Target, a YdhG-like domain-containing protein from an unclassified Marinomonas: MQALTSSLMLQDYLEKLPIHVKDDFEEIVSLMSLIAPDATLSLKSGMPLFEIDHEGLFGLAARSGYLSLYIPDSELLSHFEERLQPAQMGSDCFHFENLDKMNLNVIAELLSRVKSDLVHKIQHKKIDLH

Starting antibody Fv: VH: EVQLQQSGPVLVKPGASVKISCKASGYLFQRGRLHWVRQSNGKSLEWIGRIESHSGITSYKHNFKDKASLTVDKSSSTAYMELHSLTSEDSAVYYCARIIQDYWGQGTTLTVSS VL: QAVVTQESALTTSPGETVTLTCRSSTGTVADDYWVNWVQEKPDHLFTGLIAGYNIRFPGVPARFSGSLIGDKAALTITGAQTEDEAIYFCALQYPTHKVFGGGTKLTVL

Here is the predicted structure of the unmutated complex.
Amino acid sequence: MQALTSSLMLQDYLEKLPIHVKDDFEEIVSLMSLIAPDATLSLKSGMPLFEIDHEGLFGLAARSGYLSLYIPDSELLSHFEERLQPAQMGSDCFHFENLDKMNLNVIAELLSRVKSDLVHKIQHKKIDLH
Amino acid sequence: EVQLQQSGPVLVKPGASVKISCKASGYLFQRGRLHWVRQSNGKSLEWIGRIESHSGITSYKHNFKDKASLTVDKSSSTAYMELHSLTSEDSAVYYCARIIQDYWGQGTTLTVSS
Amino acid sequence: QAVVTQESALTTSPGETVTLTCRSSTGTVADDYWVNWVQEKPDHLFTGLIAGYNIRFPGVPARFSGSLIGDKAALTITGAQTEDEAIYFCALQYPTHKVFGGGTKLTVL
Repeated sequence: MQALTSSLMLQDYLEKLPIHVKDDFEEIVSLMSLIAPDATLSLKSGMPLFEIDHEGLFGLAARSGYLSLYIPDSELLSHFEERLQPAQMGSDCFHFENLDKMNLNVIAELLSRVKSDLVHKIQHKKIDLH
Repeated sequence: EVQLQQSGPVLVKPGASVKISCKASGYLFQRGRLHWVRQSNGKSLEWIGRIESHSGITSYKHNFKDKASLTVDKSSSTAYMELHSLTSEDSAVYYCARIIQDYWGQGTTLTVSS
Repeated sequence: QAVVTQESALTTSPGETVTLTCRSSTGTVADDYWVNWVQEKPDHLFTGLIAGYNIRFPGVPARFSGSLIGDKAALTITGAQTEDEAIYFCALQYPTHKVFGGGTKLTVL
């Protein structure tokens, strides 16, 4: 029941995306899916969030006039600050208005590192339970 | 399970116009941007342009700006490329593609002969 | 504007490691280009191998890897197999404009 409700809420969110960010949003989601094909996508805390084993991987929120890409590991994110220009940096996210102005390779590198670090953390947890 | 299904082969005379369709189906429906590419003489690939599936904003390689017109019909999940003022040099196989997710249409062979 | 250059042909043998390269005539902004590697097999069968210089598409064998070497993109096949005989295209994109290389015909004898 909750899985069906979450799927419908996600679909509604995606349908209502503002037109001027919708194409960029879908392009980033495609990249996220390519990097993390084993992750599930659901609407959590008002935004689409990718997860592996119920652990948050990265999220993408549509705002008025820009997108916000959320990375839980703020330490890792801080190492990308200069390379993510002209994005505006938050503590656990960055904001951009136009994907064509961003270096997609840098975004892909960040997302790949986030995925790799999470997978290692999950594997480490499974080993420690022995 | 995502598929890009293109319209069938076309034979036309020089000076004609043709409209090639690319219908998206499957799980991922309309994600990202759609690119159009052609392959002439069995080797060279040329990028023609791209269209943003929701905004309809297009970008063309310079030499295709007057040759190609890209459109999208969101209600049918179908993209179109119209090619104008065809010459024998436009004979090629034309592809639609979603490059980040590696979905290519099967190609549409265009033959322009006198 | 930019010309993308690839080796026209390479020959390798089963089990060998082979590296294909992809260079821009501008030589200027390798980090700014989104790179794709695409394999063409007979009857216009196109299969994407690599996105963004190093991301392997789902289902692509692990023997295929992408990298940057200096100002070039590189596709390495570690332990080539006879079914890898194909034409390999690279494409460079920045920001909306995409340019394909001429393709490398790989022969596996």

The site was mostly helical, with an acidic patch (D23, D24, E26, E27 and D100) beside a hydrophobic one (L31, L34, I35, L104 and A108). The heavy chain mainly faced the first and the light chain the second. Numbering is sequential along each chain. Binder residues are marked heavy or light, and unmarked residues are the target's.

All structures were computed rather than measured, and each effect on binding is a prediction from the modelled interface. Every variant was built on the best design so far, the incumbent.

## Variant 1

Heavy R31I, R50H and E52D changed an arginine grazing E26, an arginine salt-bridged to D100, and a glutamate lying against D23 and near D100. Together they likely made a looser binder than the starting design. Heavy I31 and H50 held no steady contact, while heavy D52 still faced the like charge of D23. Losing the D100 salt bridge was a plausible cost.

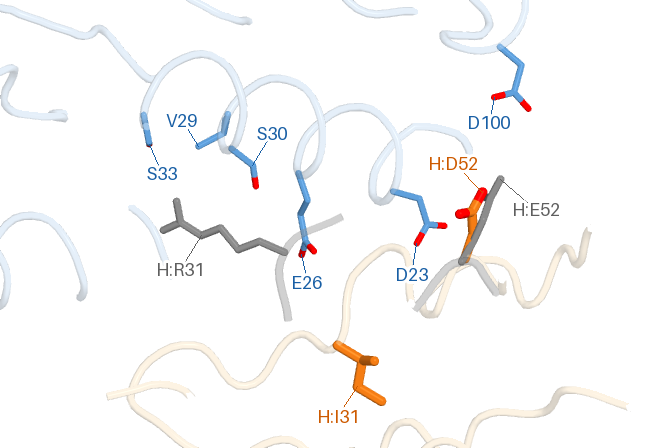
Heavy E52D and R31I near D23, E26 and D100, with old side chains gray, new ones orange and target residues blue. Here and below, any dashes link polar atoms that lie close in one sampled model; the description keeps to bonds found in a majority of the models.

## Variant 2

Heavy R31N and G32Y came with light A51Y. The old residues had only brushed the target: heavy R31 at E26, heavy G32 at D23, E26 and E27, and light A51 at L34. The predicted verdict was strongly destabilizing. No reliable bound arrangement emerged, so crowding by the tyrosines was only a guess.

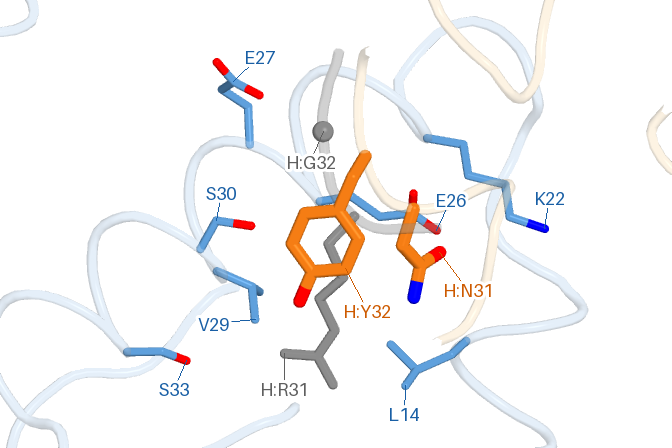
Heavy R31N and G32Y, overlaid on the earlier pose, near K22, E26 and E27.

## Variant 3

Heavy R98Q and light A30H replaced residues with no steady target contact. No effect on affinity was expected. Neither replacement engaged the target, and new contacts elsewhere, including a salt bridge from light D31 to R83, brought no net gain. The incumbent stayed.

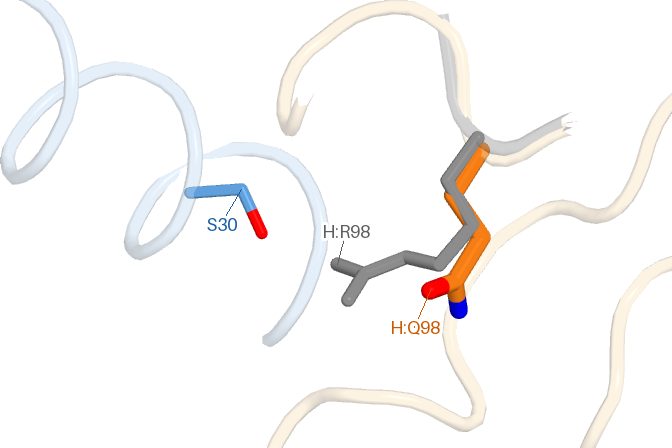
Heavy R98Q near S30.

## Variant 4

Heavy Q30R and E52N changed a glutamine skimming E26 and the glutamate beside D23 and D100. This variant was predicted to perform worse than the incumbent. Heavy R30 found no partner, and heavy N52 still rested on D23 without the charge repulsion. That should have helped, so the contacts left the result unexplained.

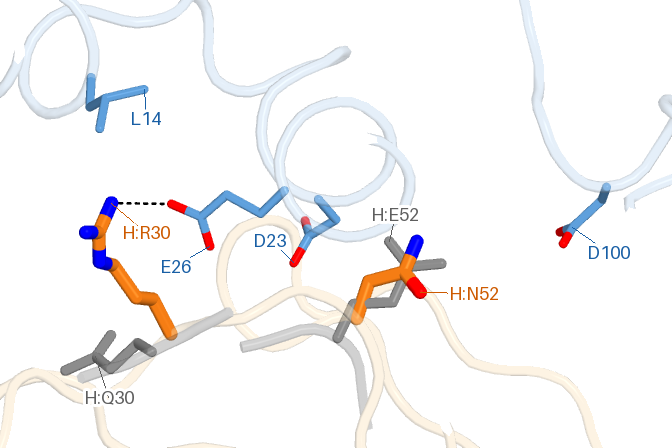
Heavy E52N and Q30R near D23, E26 and D100.

## Variant 5

Heavy R33I replaced the arginine salt-bridged to D24 and E27, and light F57L changed a ring resting on L34. The pair likely loosened binding. Light L57 still met L34, and heavy I33 packed on E27 and kept the backbone hydrogen bond there. Although heavy R98 picked up E27, isoleucine offered D24 no polar partner, a possible cost.

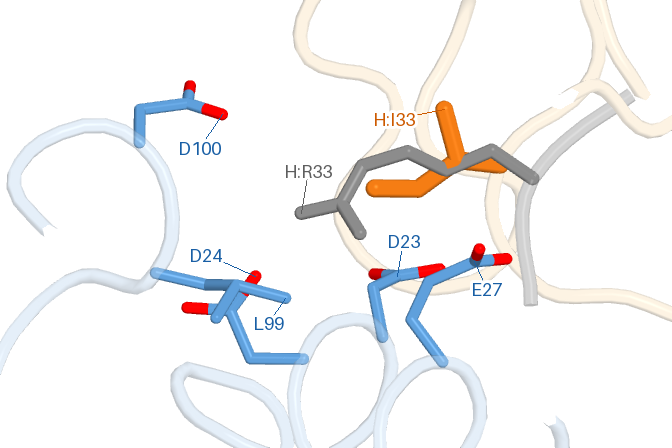
Heavy R33I near D23, D24 and E27.

## Variant 6

Heavy R33Y changed the same arginine. With it came light D32Q, at a hydrogen bond to N103, and light W34I, where tryptophan covered L31, L104, N105 and A108. The combination was computed to destabilize binding. Heavy Y33 packed on D23 and E27 and hydrogen-bonded to D24, but light Q32 hardly reached N103, and light I34 lost L31 and A108. The thinner light-chain coverage may have been responsible.

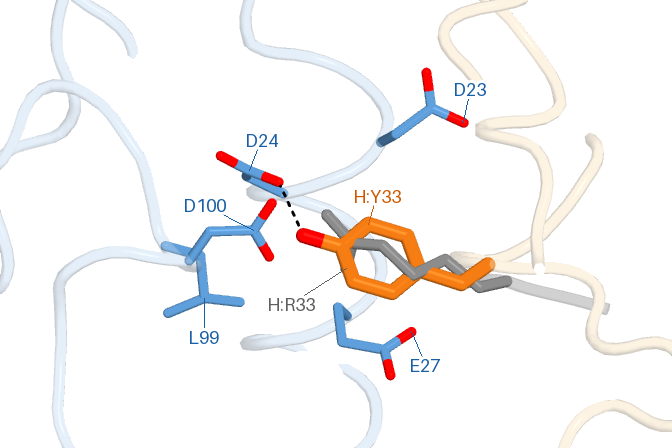
Heavy R33Y near D23, D24 and E27.

## Variant 7

Heavy G32K and R98L changed the glycine skirting the acidic patch and an arginine with no steady contact. The expected effect on affinity was severely detrimental. Heavy K32 gained a salt bridge to E26, but heavy H54 lost its packing there and heavy I100 came off S30. Heavy L98 stayed out of contact. As in variant 2, there may have been too little room for a large side chain at heavy 32.

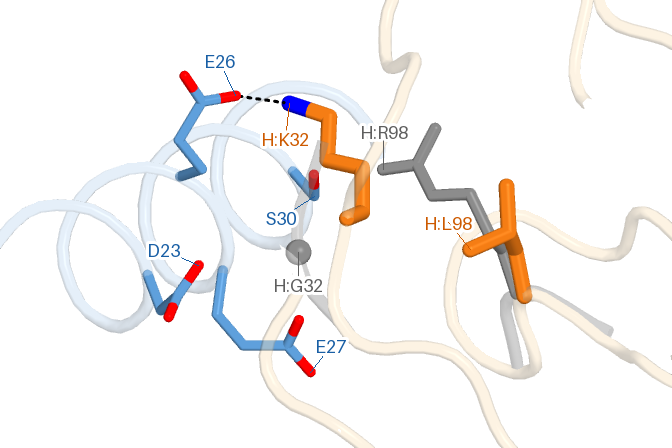
Heavy G32K and R98L near D23, E26, E27 and S30.

## Variant 8

Heavy R33S and light W34I shrank the arginine bridging D24 and E27 and the tryptophan spanning L31 to A108. The variant was predicted to perform far worse than the incumbent. It settled into no dependable pose, perhaps because both patches lost a large anchoring side chain at once.

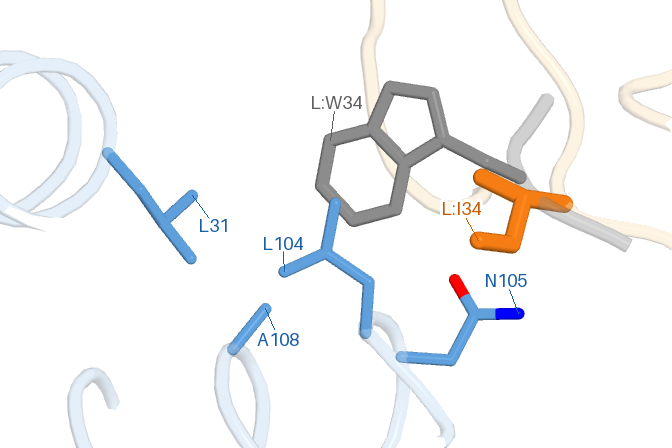
Light W34I, overlaid on the earlier pose, near L31, L104, N105 and A108.

## Variant 9

Light I55L and F57H changed two CDR-L2 residues, the first packed on L34 and I35 and the second on L34. They likely made a tighter binder, and this variant became the incumbent. Light L55 kept both contacts, while light H57 only grazed L34. Elsewhere, heavy R33 gained packing on D23 and D24, and light A30 a backbone hydrogen bond to N105. The Fv may have seated better overall, though neither mutation was tested alone.

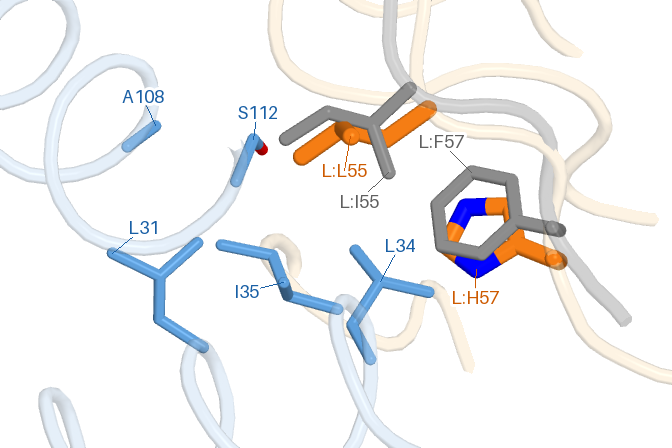
Light I55L and F57H near L31, L34 and I35.

## Variant 10

Heavy H54G and S55A came with light P95G. The histidine had packed on K22, D23 and E26 and hydrogen-bonded to E26, the serine had hydrogen-bonded to D23, and the proline had brushed D100. The computed verdict was destabilizing. Both heavy positions kept only their backbone bonds to D23, and light G95 remained marginal. Shedding both polar side chains without replacement contacts may have cost too much.

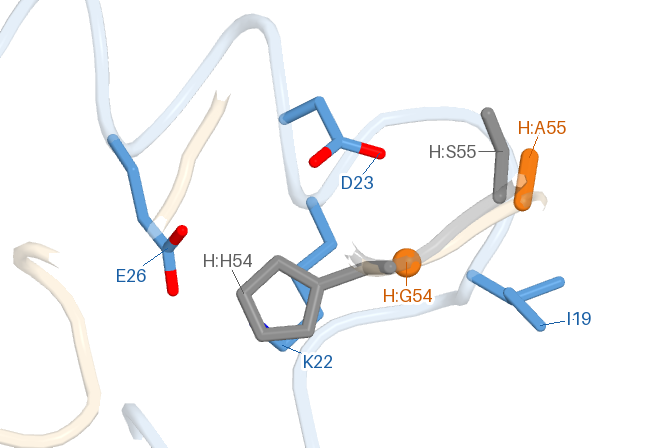
Heavy H54G and S55A near K22, D23 and E26.

## Variant 11

Heavy L28T, F29S and I100F changed a leucine grazing E26, a phenylalanine on L14 and V29, and a CDR-H3 isoleucine on E27, S30 and L31. No net effect on affinity was expected, and the incumbent stayed. Heavy T28 made no steady contact and heavy S29 only skimmed E26, while heavy F100 retained all the isoleucine's partners. Either hydrophobic side chain seemed able to fill that spot.

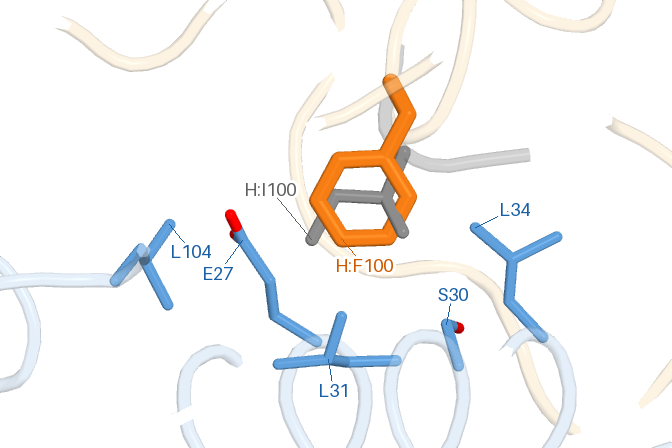
Heavy I100F near E27, S30 and L31.

## Variant 12

Heavy L28N and I100N revisited the leucine near E26 and the isoleucine on E27, S30 and L31. The variant was predicted to fall short of the incumbent. Heavy N28 held no contact, and heavy N100 scarcely reached E27. Since variant 11 had tolerated a polar heavy 28, lost hydrophobic packing at heavy 100 was the likelier cause.

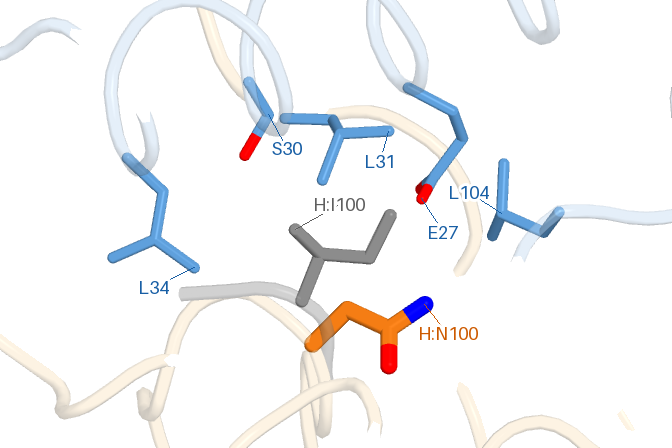
Heavy I100N near E27, S30 and L31.

## Variant 13

Heavy F29H and light L55F changed the ring on L14 and V29 and the leucine on L34 and I35. They likely made a looser binder. Heavy H29 kept only L14, while light F55 added A108 and S112 to its contacts. Heavy R33 lost its packing on D23 and D24, so the larger light-chain ring may have shifted the fit.

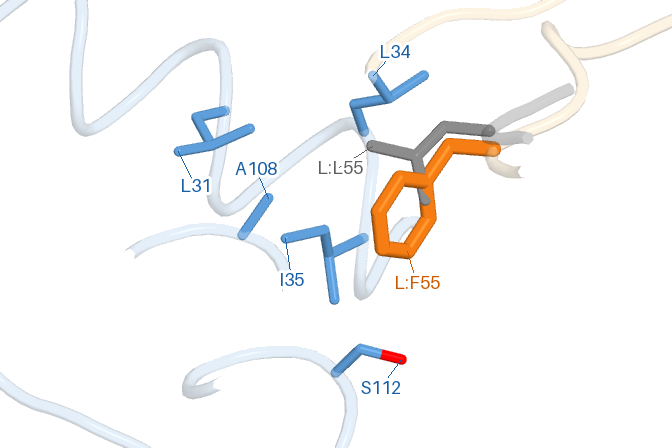
Light L55F near L34, I35, A108 and S112.

## Variant 14

Heavy R33T and E52L changed the arginine, now packed on D23, D24 and E27 and salt-bridged to D24, and the glutamate beside D23 and D100. The change was predicted to be strongly destabilizing. Heavy T33 hydrogen-bonded to E27 alone, heavy L52 rested on D23, and heavy I100 lost L31. Threonine was probably too short to span the acidic patch, and leucine was a questionable neighbor for carboxylates.

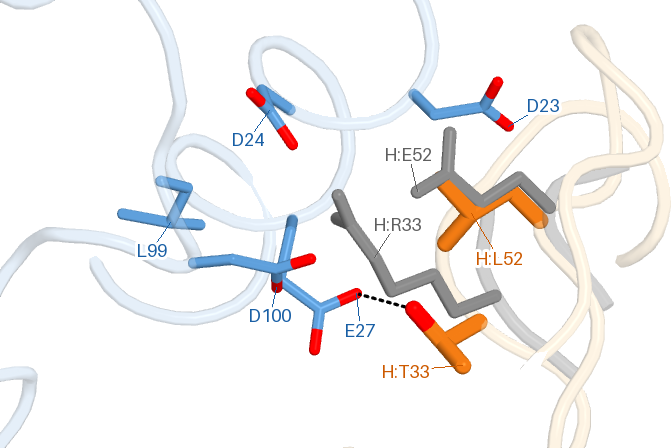
Heavy R33T and E52L near D23, D24, E27 and D100.

## Variant 15

Heavy R50E reversed the charge paired with D100, and light A30T changed a residue with a backbone bond to N105. The expected effect on affinity was sharply detrimental. Neither new residue held a contact. Heavy R33 took up D100 but lost its packing on D23 and D24. Together with variant 1, this suggested that D100 needed its own positive partner.

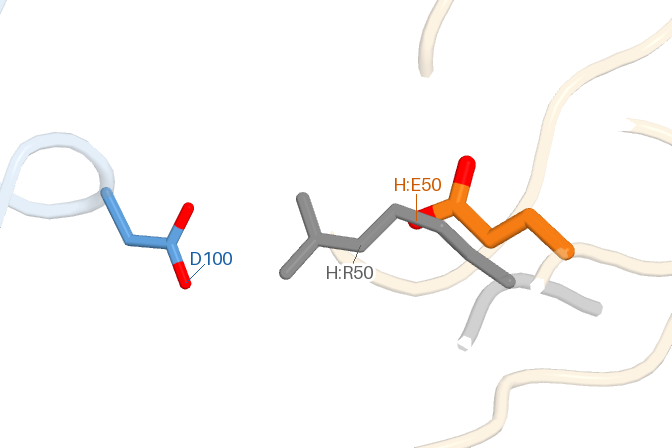
Heavy R50E near D100.

## Variant 16

Heavy R33Y, H54G and D102G changed the arginine on D23, D24 and E27, the histidine on K22, D23 and E26, and an aspartate with no steady contact. This variant was predicted to outperform the incumbent and replaced it. Heavy Y33 packed on D23 and E27 and hydrogen-bonded to D24, heavy G54 kept its backbone bond to D23, and heavy G102 made no contact.

Heavy R31 now packed on K22 and salt-bridged to E26, perhaps using room the histidine had vacated. Removing an aspartate may also have suited this acidic site. Heavy R33Y and H54G had each appeared in a losing variant, so their value may have depended on the accompanying mutations, and none of the three could be credited alone.

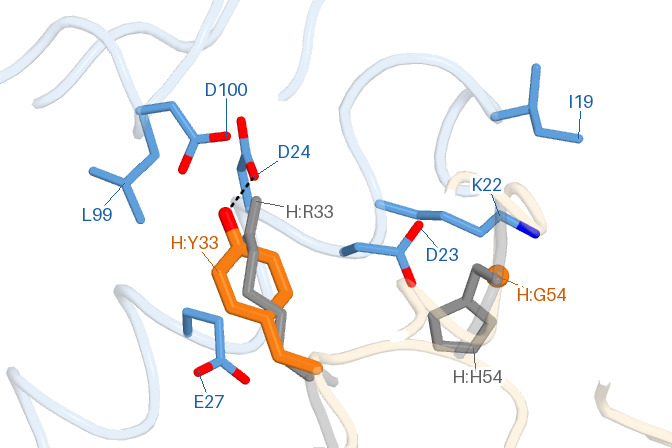
Heavy R33Y and H54G near K22, D23, D24 and E27.

## What the target wanted

The best design was variant 16, which carried light I55L and F57H with heavy R33Y, H54G and D102G. It had a confidently modelled interface and was predicted to bind better than the starting design.

Final sequence: VH: EVQLQQSGPVLVKPGASVKISCKASGYLFQRGYLHWVRQSNGKSLEWIGRIESGSGITSYKHNFKDKASLTVDKSSSTAYMELHSLTSEDSAVYYCARIIQGYWGQGTTLTVSS VL: QAVVTQESALTTSPGETVTLTCRSSTGTVADDYWVNWVQEKPDHLFTGLIAGYNLRHPGVPARFSGSLIGDKAALTITGAQTEDEAIYFCALQYPTHKVFGGGTKLTVL

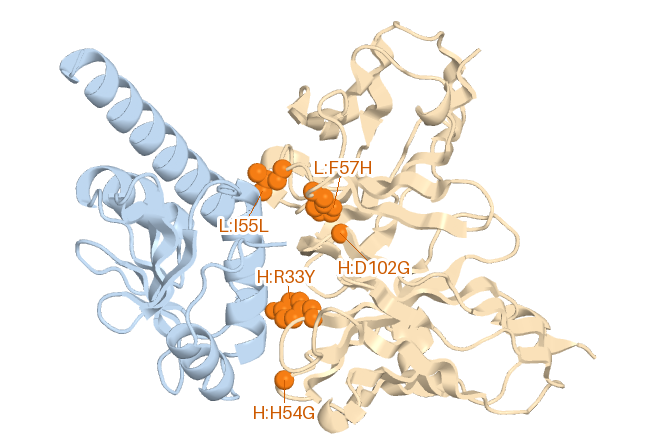
The final complex, with the target pale blue, the binder pale orange and side chains that differ from the start as orange spheres.

On the acidic patch, the predictions favored arginines at heavy 31, 50 and 98, which ended up paired with E26, D100 and E27, although heavy 98 had earlier tolerated glutamine. Heavy 33 did best with a long side chain offering D24 a polar group, either tyrosine or arginine. D23 was held by the CDR-H2 backbone and the heavy S55 hydroxyl.

On the hydrophobic patch, they favored tryptophan at light 34 and leucine at light 55, with light-chain backbone bonds to nearby N103 and N105. Heavy 100 fared better hydrophobic than polar, though it held no steady contact in the final model.

The predictions argued against bulk at heavy 32, short or purely nonpolar side chains at heavy 33, an acid at heavy 50, and shrinking light W34. Every variant that replaced heavy E52 also lost, despite that residue's acidic neighbors. Because mutations always came in groups, these preferences remained inferences.